# A nanobody against 50S ribosomal protein L20

Target, 50S ribosomal protein L20 from the Microgenomates group (possibly one domain of it): MTKHRLVKAASEATLHAGQYAYAGRKLRKRQLRSLWITRLNIALRQAGMTYSTFINRLKVANITINRKILAEMAVNDSNSFKAIIDKVK

Starting nanobody: QVQLVESGGGLVQAGGSLRLSCAASGFTSRIILMAWYRQAPGKEREWVAAIIVSIDSPKYADSVKGRFTISRDNAKNTVYLQMNSLKPEDTAVYYCYVFSDNQYWGQGTQVTVSA

Modelled complex:
């Protein structure tokens, strides 16, 4: 895939995006994963841990809680999120 | 001793409904998360639905939104999965999952959806 193909695809999306511009261009399914990671990084910074270190420690501990749920805890249930951090520190 | 007892699985025709239950007992630490996972033959185990217990916040995988409802009974530490509009692709072993001081898995209950 070349960069010219990506530009052409973006141009076609612009023609249809006139109908989608009002429907929430800020958050798309792919962008939702980036938002989860950003929220996790903010919360993990307070515990002195990076996102990549945290994900690796979850993997080592074989903990299967997905990132969507972890991000929700980080924002809306910080005590539960801290308990998970403490489990893997 | 921690126990997770699953029930409610079975055989059902497409378009039908089943309700799974998982009774959690023997926990001495606060339960943080209750969830359902499933594993179809030849596939990896995948997340289906979860409740963040302290905020009573249900979450769903995209493939089951609008068809499945997770709920729990606080007094009994029991989590439920109401499965409506079942499809053959929902056929799997369904596992109860609980996170507290550690993670805990149930033994699984078979759900089979025939065409």
């Amino acid at each position: 895939m070349t960069k010219h193909r990506l530009v052409k695809a973006a141009s076609e999306a612009t023609l249809h995006a006139g109908q989608y511009a009002y429907a929430g261009r800020k958050l798309r399914k792919r962008q939702l994963r980036s938002l989860w990671i950003t929220r996790l990084n903010i919360a993990l910074r307070q515990a002195g841990m990076t996102y990549s270190t945290f994900i690796n420690r979850l993997k080592v501990a074989n903990i299967t809680i997905n990132r969507k749920i972890l991000a929700e805890m980080a924002v809306n249930d910080s005590n539960s999120f801290k308990a998970i951090i403490d489990k893997v520190k | 001793q921690v126990q997770l007892v699953e029930s409610g699985g079975g055989l059902v025709q497409a378009g039908g409904s089943l309700r799974l239950s998982c009774a959690a007992s023997g926990f001495t630490s606060r339960i943080i998360l209750m969830a359902w996972y499933r594993q179809a033959p030849g596939k990896e185990r995948e997340w289906v639905a979860a409740i963040i217990v302290s905020i009573d916040s249900p979450k769903y995988a995209d493939s089951v939104k609008g068809r499945f409802t997770i709920s729990r009974d606080n007094a009994k530490n029991t989590v439920y999965l109401q499965m409506n509009s079942l499809k053959p692709e929902d056929t799997a072993v369904y596992y109860c999952y609980v996170f507290s001081d550690n993670q805990y898995w149930g033994q699984g209950t078979q759900v089979t959806v025939s065409a």

The site ran from A61 to K87 of the target. It comprised a loop from N62 to N66, a helix bearing K68, I69, E72, M73 and N76, the loop residue D77, and another helix bearing S80, I84 and K87. The starting nanobody covered the nonpolar middle with CDR1, CDR2 and framework residues, while CDR3 lay against the loop. Both chains are numbered sequentially, without an antibody numbering scheme.

All structures and outcomes here were computed, and none was measured. Each trial made substitutions in the nanobody and was compared with the baseline, the best design up to that point.

## The loop around N62

Trial 1 made Q103Y in CDR3, and predicted affinity was higher. The glutamine had hydrogen-bonded to the backbone of target N62 and T64 and rested against I63, whereas the tyrosine lay against N62. Nearby, nanobody Y97 gave up its packing on target I65 and gained a hydrogen bond to the T64 backbone. The benefit may have come from the broad ring, from this rearrangement, or from both. Q103Y was carried into the baseline.

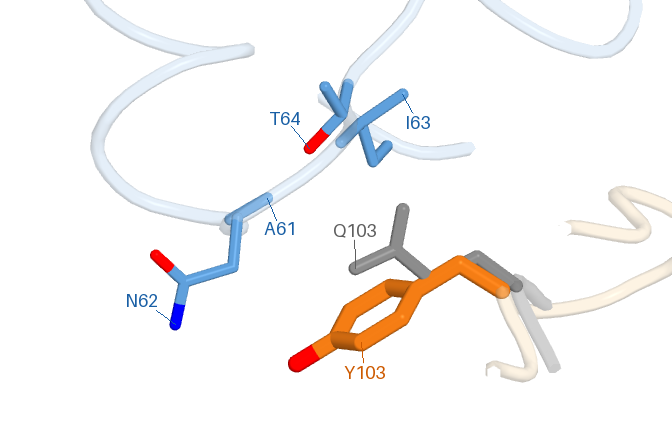
Q103Y beside target A61, N62, I63 and T64, with the old side chain in gray, the new one in orange and target residues in blue. Here and below, any dashes link polar atoms that lie close in one sampled model; only those that persist from model to model count as bonds in the text.

## The helices and the nonpolar middle

Trial 2, R30S/I52L/Y103N, came out behind in the prediction. In CDR1, the short serine lost the hydrogen bond that R30 had made to target S80. In CDR2, I52 had touched target I69, E72, M73 and D77, but leucine, which branches farther from the backbone, kept only E72 and M73. N103 bonded to the backbone of target A61 and N62 and touched I63, while nanobody Y97 lost its hold on T64. The cost could not be assigned to any one substitution.

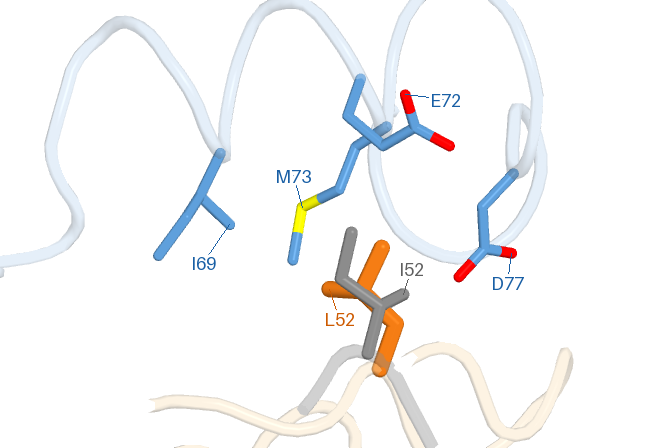
I52L with target I69, E72, M73 and D77.

Trial 3, I32V/L33I/K59Q, was a far poorer predicted binder. The smaller V32 in CDR1 only grazed target M73 and S80, where isoleucine had sat firmly. Its neighbor I33 reached target I65 and M73 as leucine had. In CDR2, Q59 stayed against target E72 but, being neutral, could not keep the lysine's salt bridge. Thinner packing and the lost charge pair were both plausible causes.

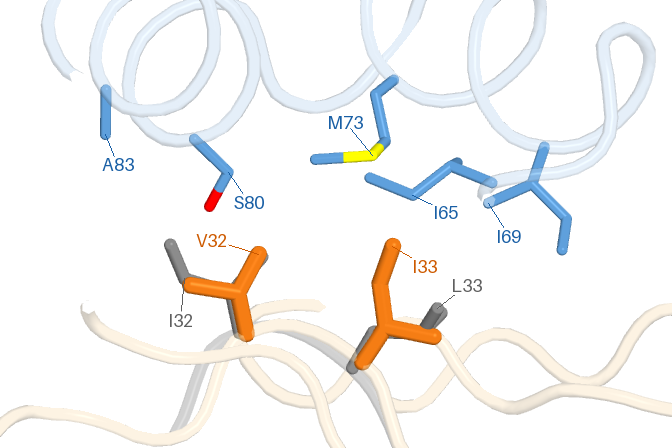
L33I and I32V with target I65, I69, M73, S80 and A83.

With S29G/I55T/N102D in trial 4, predicted affinity was much lower. Position 29 in CDR1 had no lasting target contact as either serine or glycine, though glycine can loosen a loop. In CDR2, I55 had lain against target N76 and D77, and threonine merely brushed E72 and N76. In CDR3, D102 turned a faint contact with target K87 into a salt bridge, but the combination lost ground despite it.

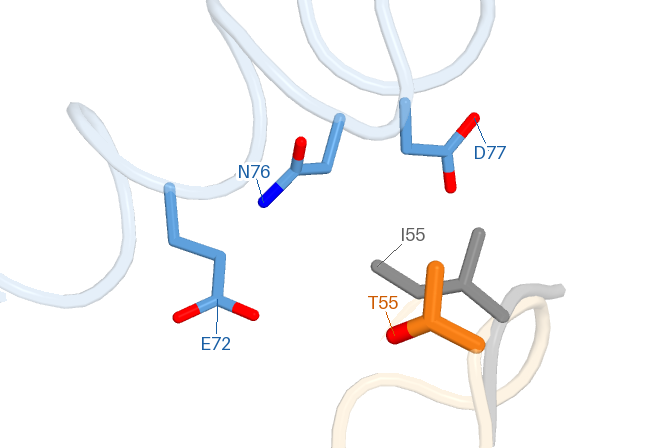
I55T with target E72, N76 and D77.

Trial 5 changed only F99E in CDR3 and fell far behind in the prediction. The phenylalanine had rested on target I63, I65 and I84. Glutamate reached the same residues and added a salt bridge to K87, and new contacts appeared elsewhere, including a hydrogen bond from nanobody S54 to target S80. The likely trouble was a carboxylate among isoleucines, where it would shed water at a cost that a nearby lysine might not repay.

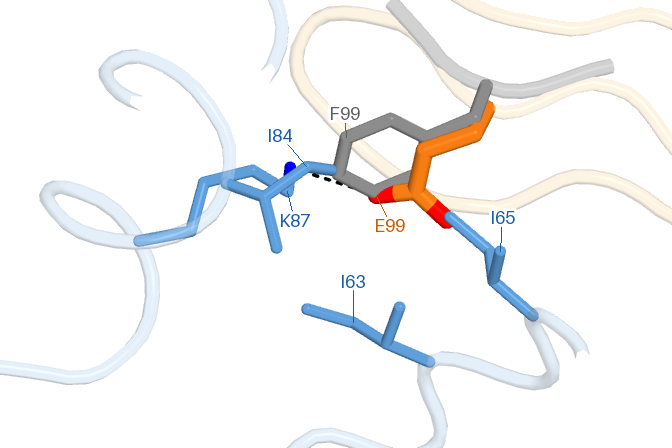
F99E with target I63, I65, I84 and K87.

I52V, in trial 6, gave a poorer predicted binder. Valine is just one methyl group shorter than isoleucine, yet it kept only target M73 and lost I69, E72 and D77. Together with the reduced contact of leucine in trial 2, this suggested that both the length and the branching of isoleucine suited this spot.

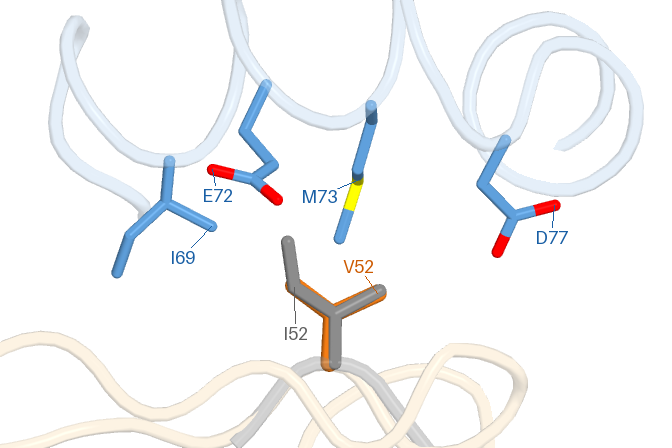
I52V with target I69, E72, M73 and D77.

## CDR3 and the neighboring helix faces

Trial 7 introduced Y97S in CDR3, and predicted affinity dropped sharply. The tyrosine had both leaned on target T64 and hydrogen-bonded to its backbone. Serine also has a hydroxyl, but on so short a side chain it made no consistent contact. Nanobody Y37 lost its packing on T64, and Y103 left target N62 and bonded to T64 instead. Y97 therefore seemed to support its neighbors as well as gripping the loop itself.

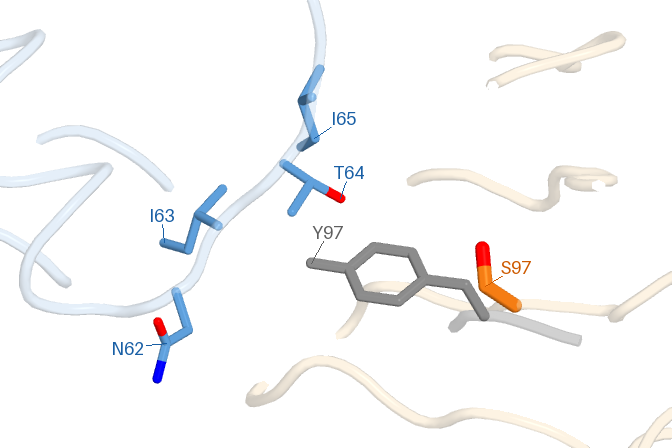
Y97S with target N62, I63, T64 and I65.

Y103F, in trial 8, also came out far behind in the prediction. Without its hydroxyl, the ring moved from target N62 to I63 and K87. Other contacts disappeared too: nanobody R30 with target S80, I32 with M73, and F99 with I63. The hydroxyl may have helped keep the ring by the polar N62, but no hydrogen bond from it had been seen in the baseline, so the contacts only partly explained the size of the loss.

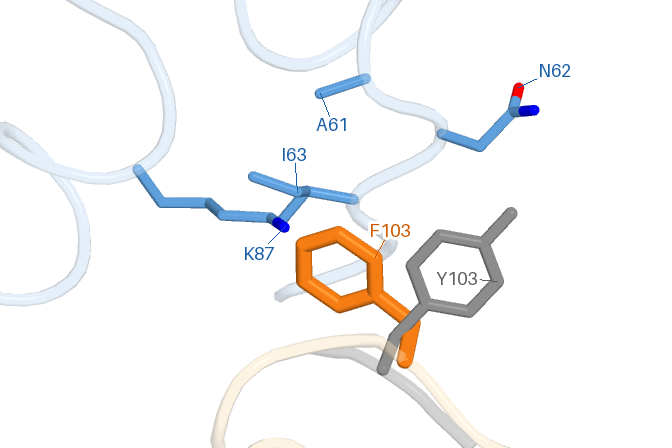
Y103F with target A61, N62, I63 and K87.

Trial 9 combined K59R/Y97H/F99V and was a much poorer predicted binder. The variant could not be placed on the target with confidence, so its contacts were unknown. The substitutions affected the salt bridge to target E72, the bond to the T64 backbone and the cover over I63, I65 and I84. Arginine kept the charge, while histidine and valine were smaller than the residues they replaced, but their effects could not be separated.

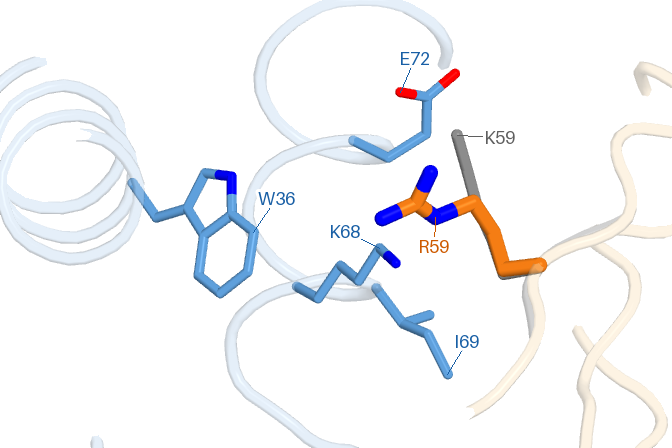
K59R, with the variant laid onto the baseline's pose, near target W36, K68, I69 and E72.

Predicted affinity was far lower for R30L/A50L/F99Y in trial 10. Again no reliable binding position emerged. Leucine at 30 could not make the arginine's hydrogen bond to target S80. Leucine at 50, in CDR2, added bulk where alanine already touched target I69, and tyrosine at 99 added a hydroxyl near I63, I65 and I84. This trial alone could not show which change mattered.

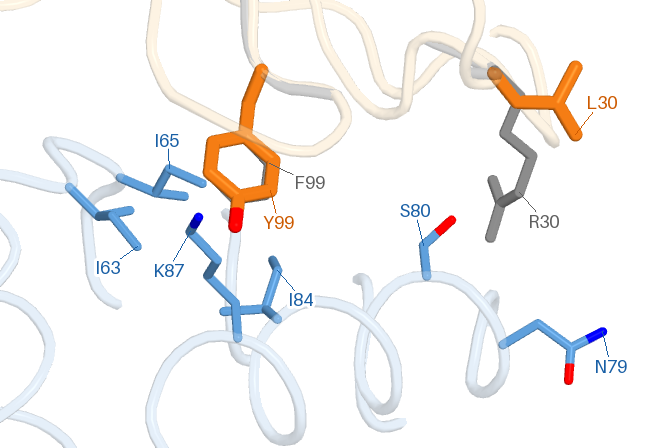
F99Y and R30L, with the variant laid onto the baseline's pose, near target I63, I65, N79, S80, I84 and K87.

## The rim of the site

Trial 11, Y103D, came out behind in the prediction. Where tyrosine had lain against target N62, the short aspartate only skimmed A61, N62 and I63. New packing of nanobody W47 on target K68 and of Y97 on I65 did not make up the difference. A small acid with no salt bridge was probably a weak replacement for the ring.

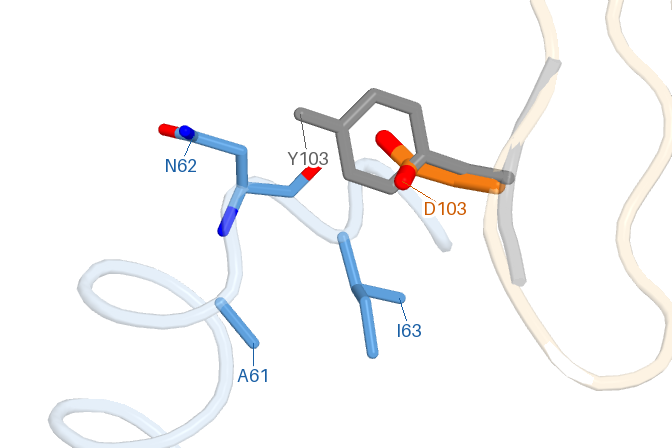
Y103D with target A61, N62 and I63.

R30L/K59Y/N102W made trial 12 a poorer predicted binder. L30 lost the bond to target S80 and found no other stable contact. Y59 exchanged the salt bridge with target E72 for a hydrogen bond and also touched I69. W102 spread over target A61, I63 and K87, which asparagine had scarcely reached, and nanobody Y103 gained a bond to the A61 backbone. The added aromatic surface may not have offset the loss of the positive side chains, though none of these changes was tested alone.

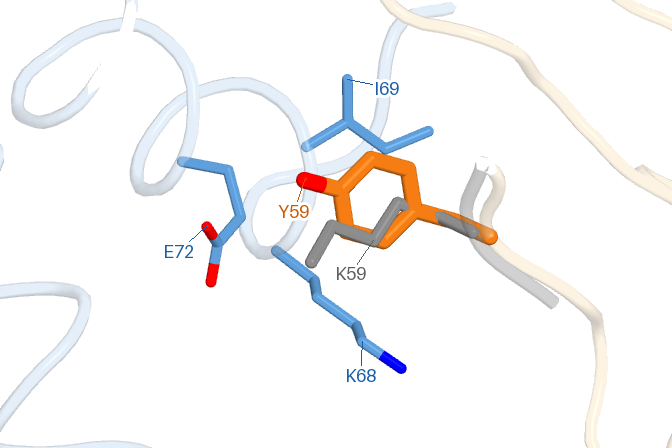
K59Y with target K68, I69 and E72.

Trial 13 isolated I55T, and predicted affinity was lower. Threonine left target D77 and kept only a slight contact with N76. Although both target residues are polar, they appeared to favor the reach of isoleucine over a shorter side chain with a hydroxyl. The loss was smaller than in trial 4, which suggested that S29G, N102D or both had added to the cost there.

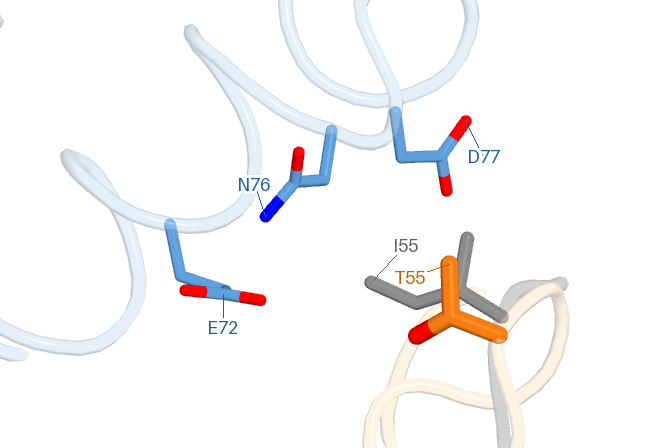
I55T on its own, with target E72, N76 and D77.

In trial 14, Y103I fell behind in the prediction. Isoleucine settled on target I63 instead of N62. Hydrogen bonds appeared from nanobody Y37 to target T64 and from N102 to K87, but I32 lost its packing on M73 and Y97 its packing on T64. As with phenylalanine, a purely nonpolar side chain here left N62, and contact weakened elsewhere in the interface.

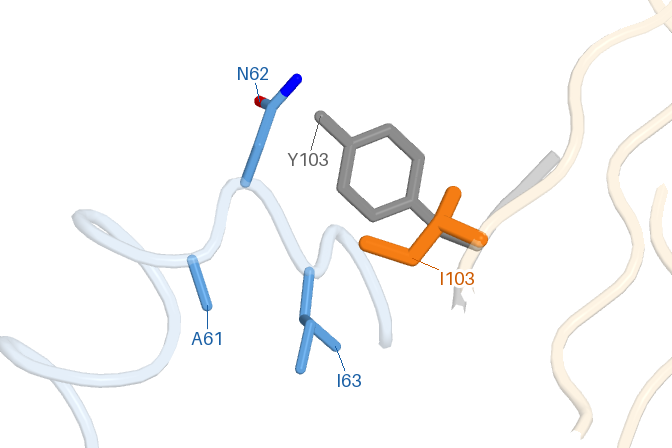
Y103I with target A61, N62 and I63.

Trial 15, S29D/I55V/Y103D, had much lower predicted affinity. D29, like the serine before it, had no persistent target contact. V55 hardly reached target N76 and D77, and D103 made only glancing contact with the stretch from A61 to T64. Since Y103D alone had cost less, the other substitutions probably contributed. The retreat of valine resembled that of threonine and pointed to side-chain length at 55.

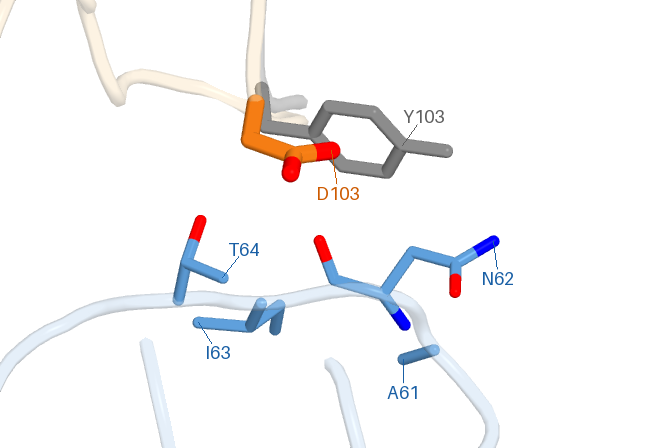
Y103D with target A61, N62, I63 and T64.

## CDR2 and the target's isoleucines

A50I, in trial 16, was a far poorer predicted binder. Alanine had fitted directly against target I69, and with isoleucine no dependable arrangement of the complex was found. Crowding was the likely reason, as the methyl group already bridged the gap. This also made A50L a reasonable suspect in trial 10.

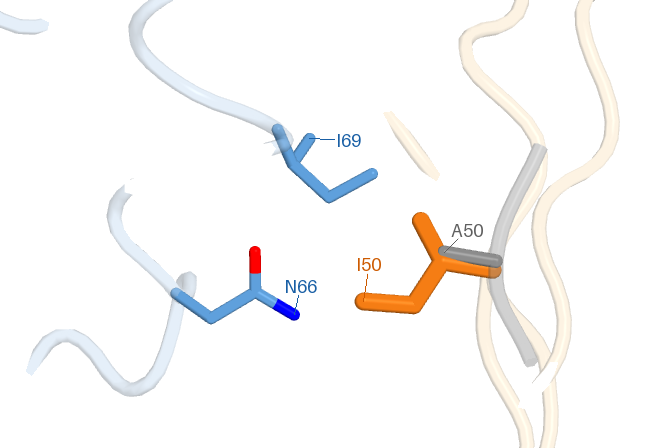
A50I near target N66 and I69.

Trial 17, S54G/S57A/F99Y, came out ahead in the prediction. In CDR2, G54 gave up the serine's hydrogen bond to target D77 and remained only lightly in touch with it, while A57 lost a marginal contact with E72. Y99 covered target I63, I65 and I84 just as phenylalanine had. These contacts did not explain the gain, and no single substitution could be credited. The result did show that tyrosine could be accommodated at 99 despite trial 10. All three substitutions were carried forward.

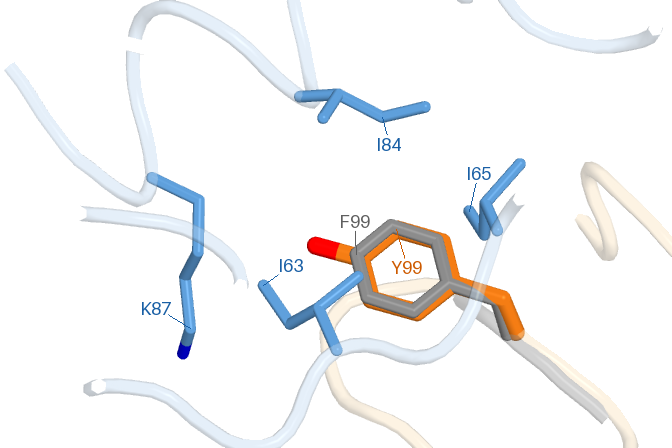
F99Y with target I63, I65, I84 and K87.

## The resulting design

The best design was that of trial 17, carrying S54G/S57A/F99Y/Q103Y. Its predicted affinity was far higher than that of the starting nanobody, and its interface was modelled with confidence.

Final nanobody: QVQLVESGGGLVQAGGSLRLSCAASGFTSRIILMAWYRQAPGKEREWVAAIIVGIDAPKYADSVKGRFTISRDNAKNTVYLQMNSLKPEDTAVYYCYVYSDNYYWGQGTQVTVSA

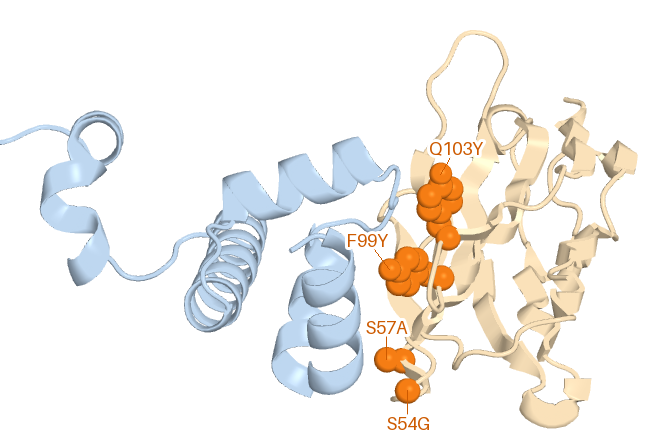
The whole final complex, with the target in pale blue, the nanobody in pale orange and the side chains that differ from the start as orange spheres.

## What the target wants from a binder

Over the nonpolar middle, the predictions favored closely fitted side chains. These were a small alanine at nanobody position 50 against target I69, isoleucine at 52 across I69, E72, M73 and D77, and an uncharged aromatic ring at 99 over I63, I65 and I84. Nanobody I32 and L33 completed the cover of target M73, although they were only changed as part of a group.

Along the target loop, the predictions favored tyrosine at 97 to reach the T64 backbone, alongside framework Y37 and W105, and tyrosine at 103 against N62. At the rim, they favored isoleucine at 55 against target N76 and D77. Nanobody K59 paired with target E72 and R30 bonded to S80 also appeared worth keeping, on the weaker evidence of combined substitutions. The hydrogen bond from S54 to target D77 was dispensable in the final combination.

The changes to avoid were bulk at 50, shorter side chains at 52, 55 and 97, an acid at 99, and replacement of Y103, even by phenylalanine. Neither variant that gained a salt bridge to target K87 improved predicted affinity, so a new charge pair there was no reason to give up a good fit.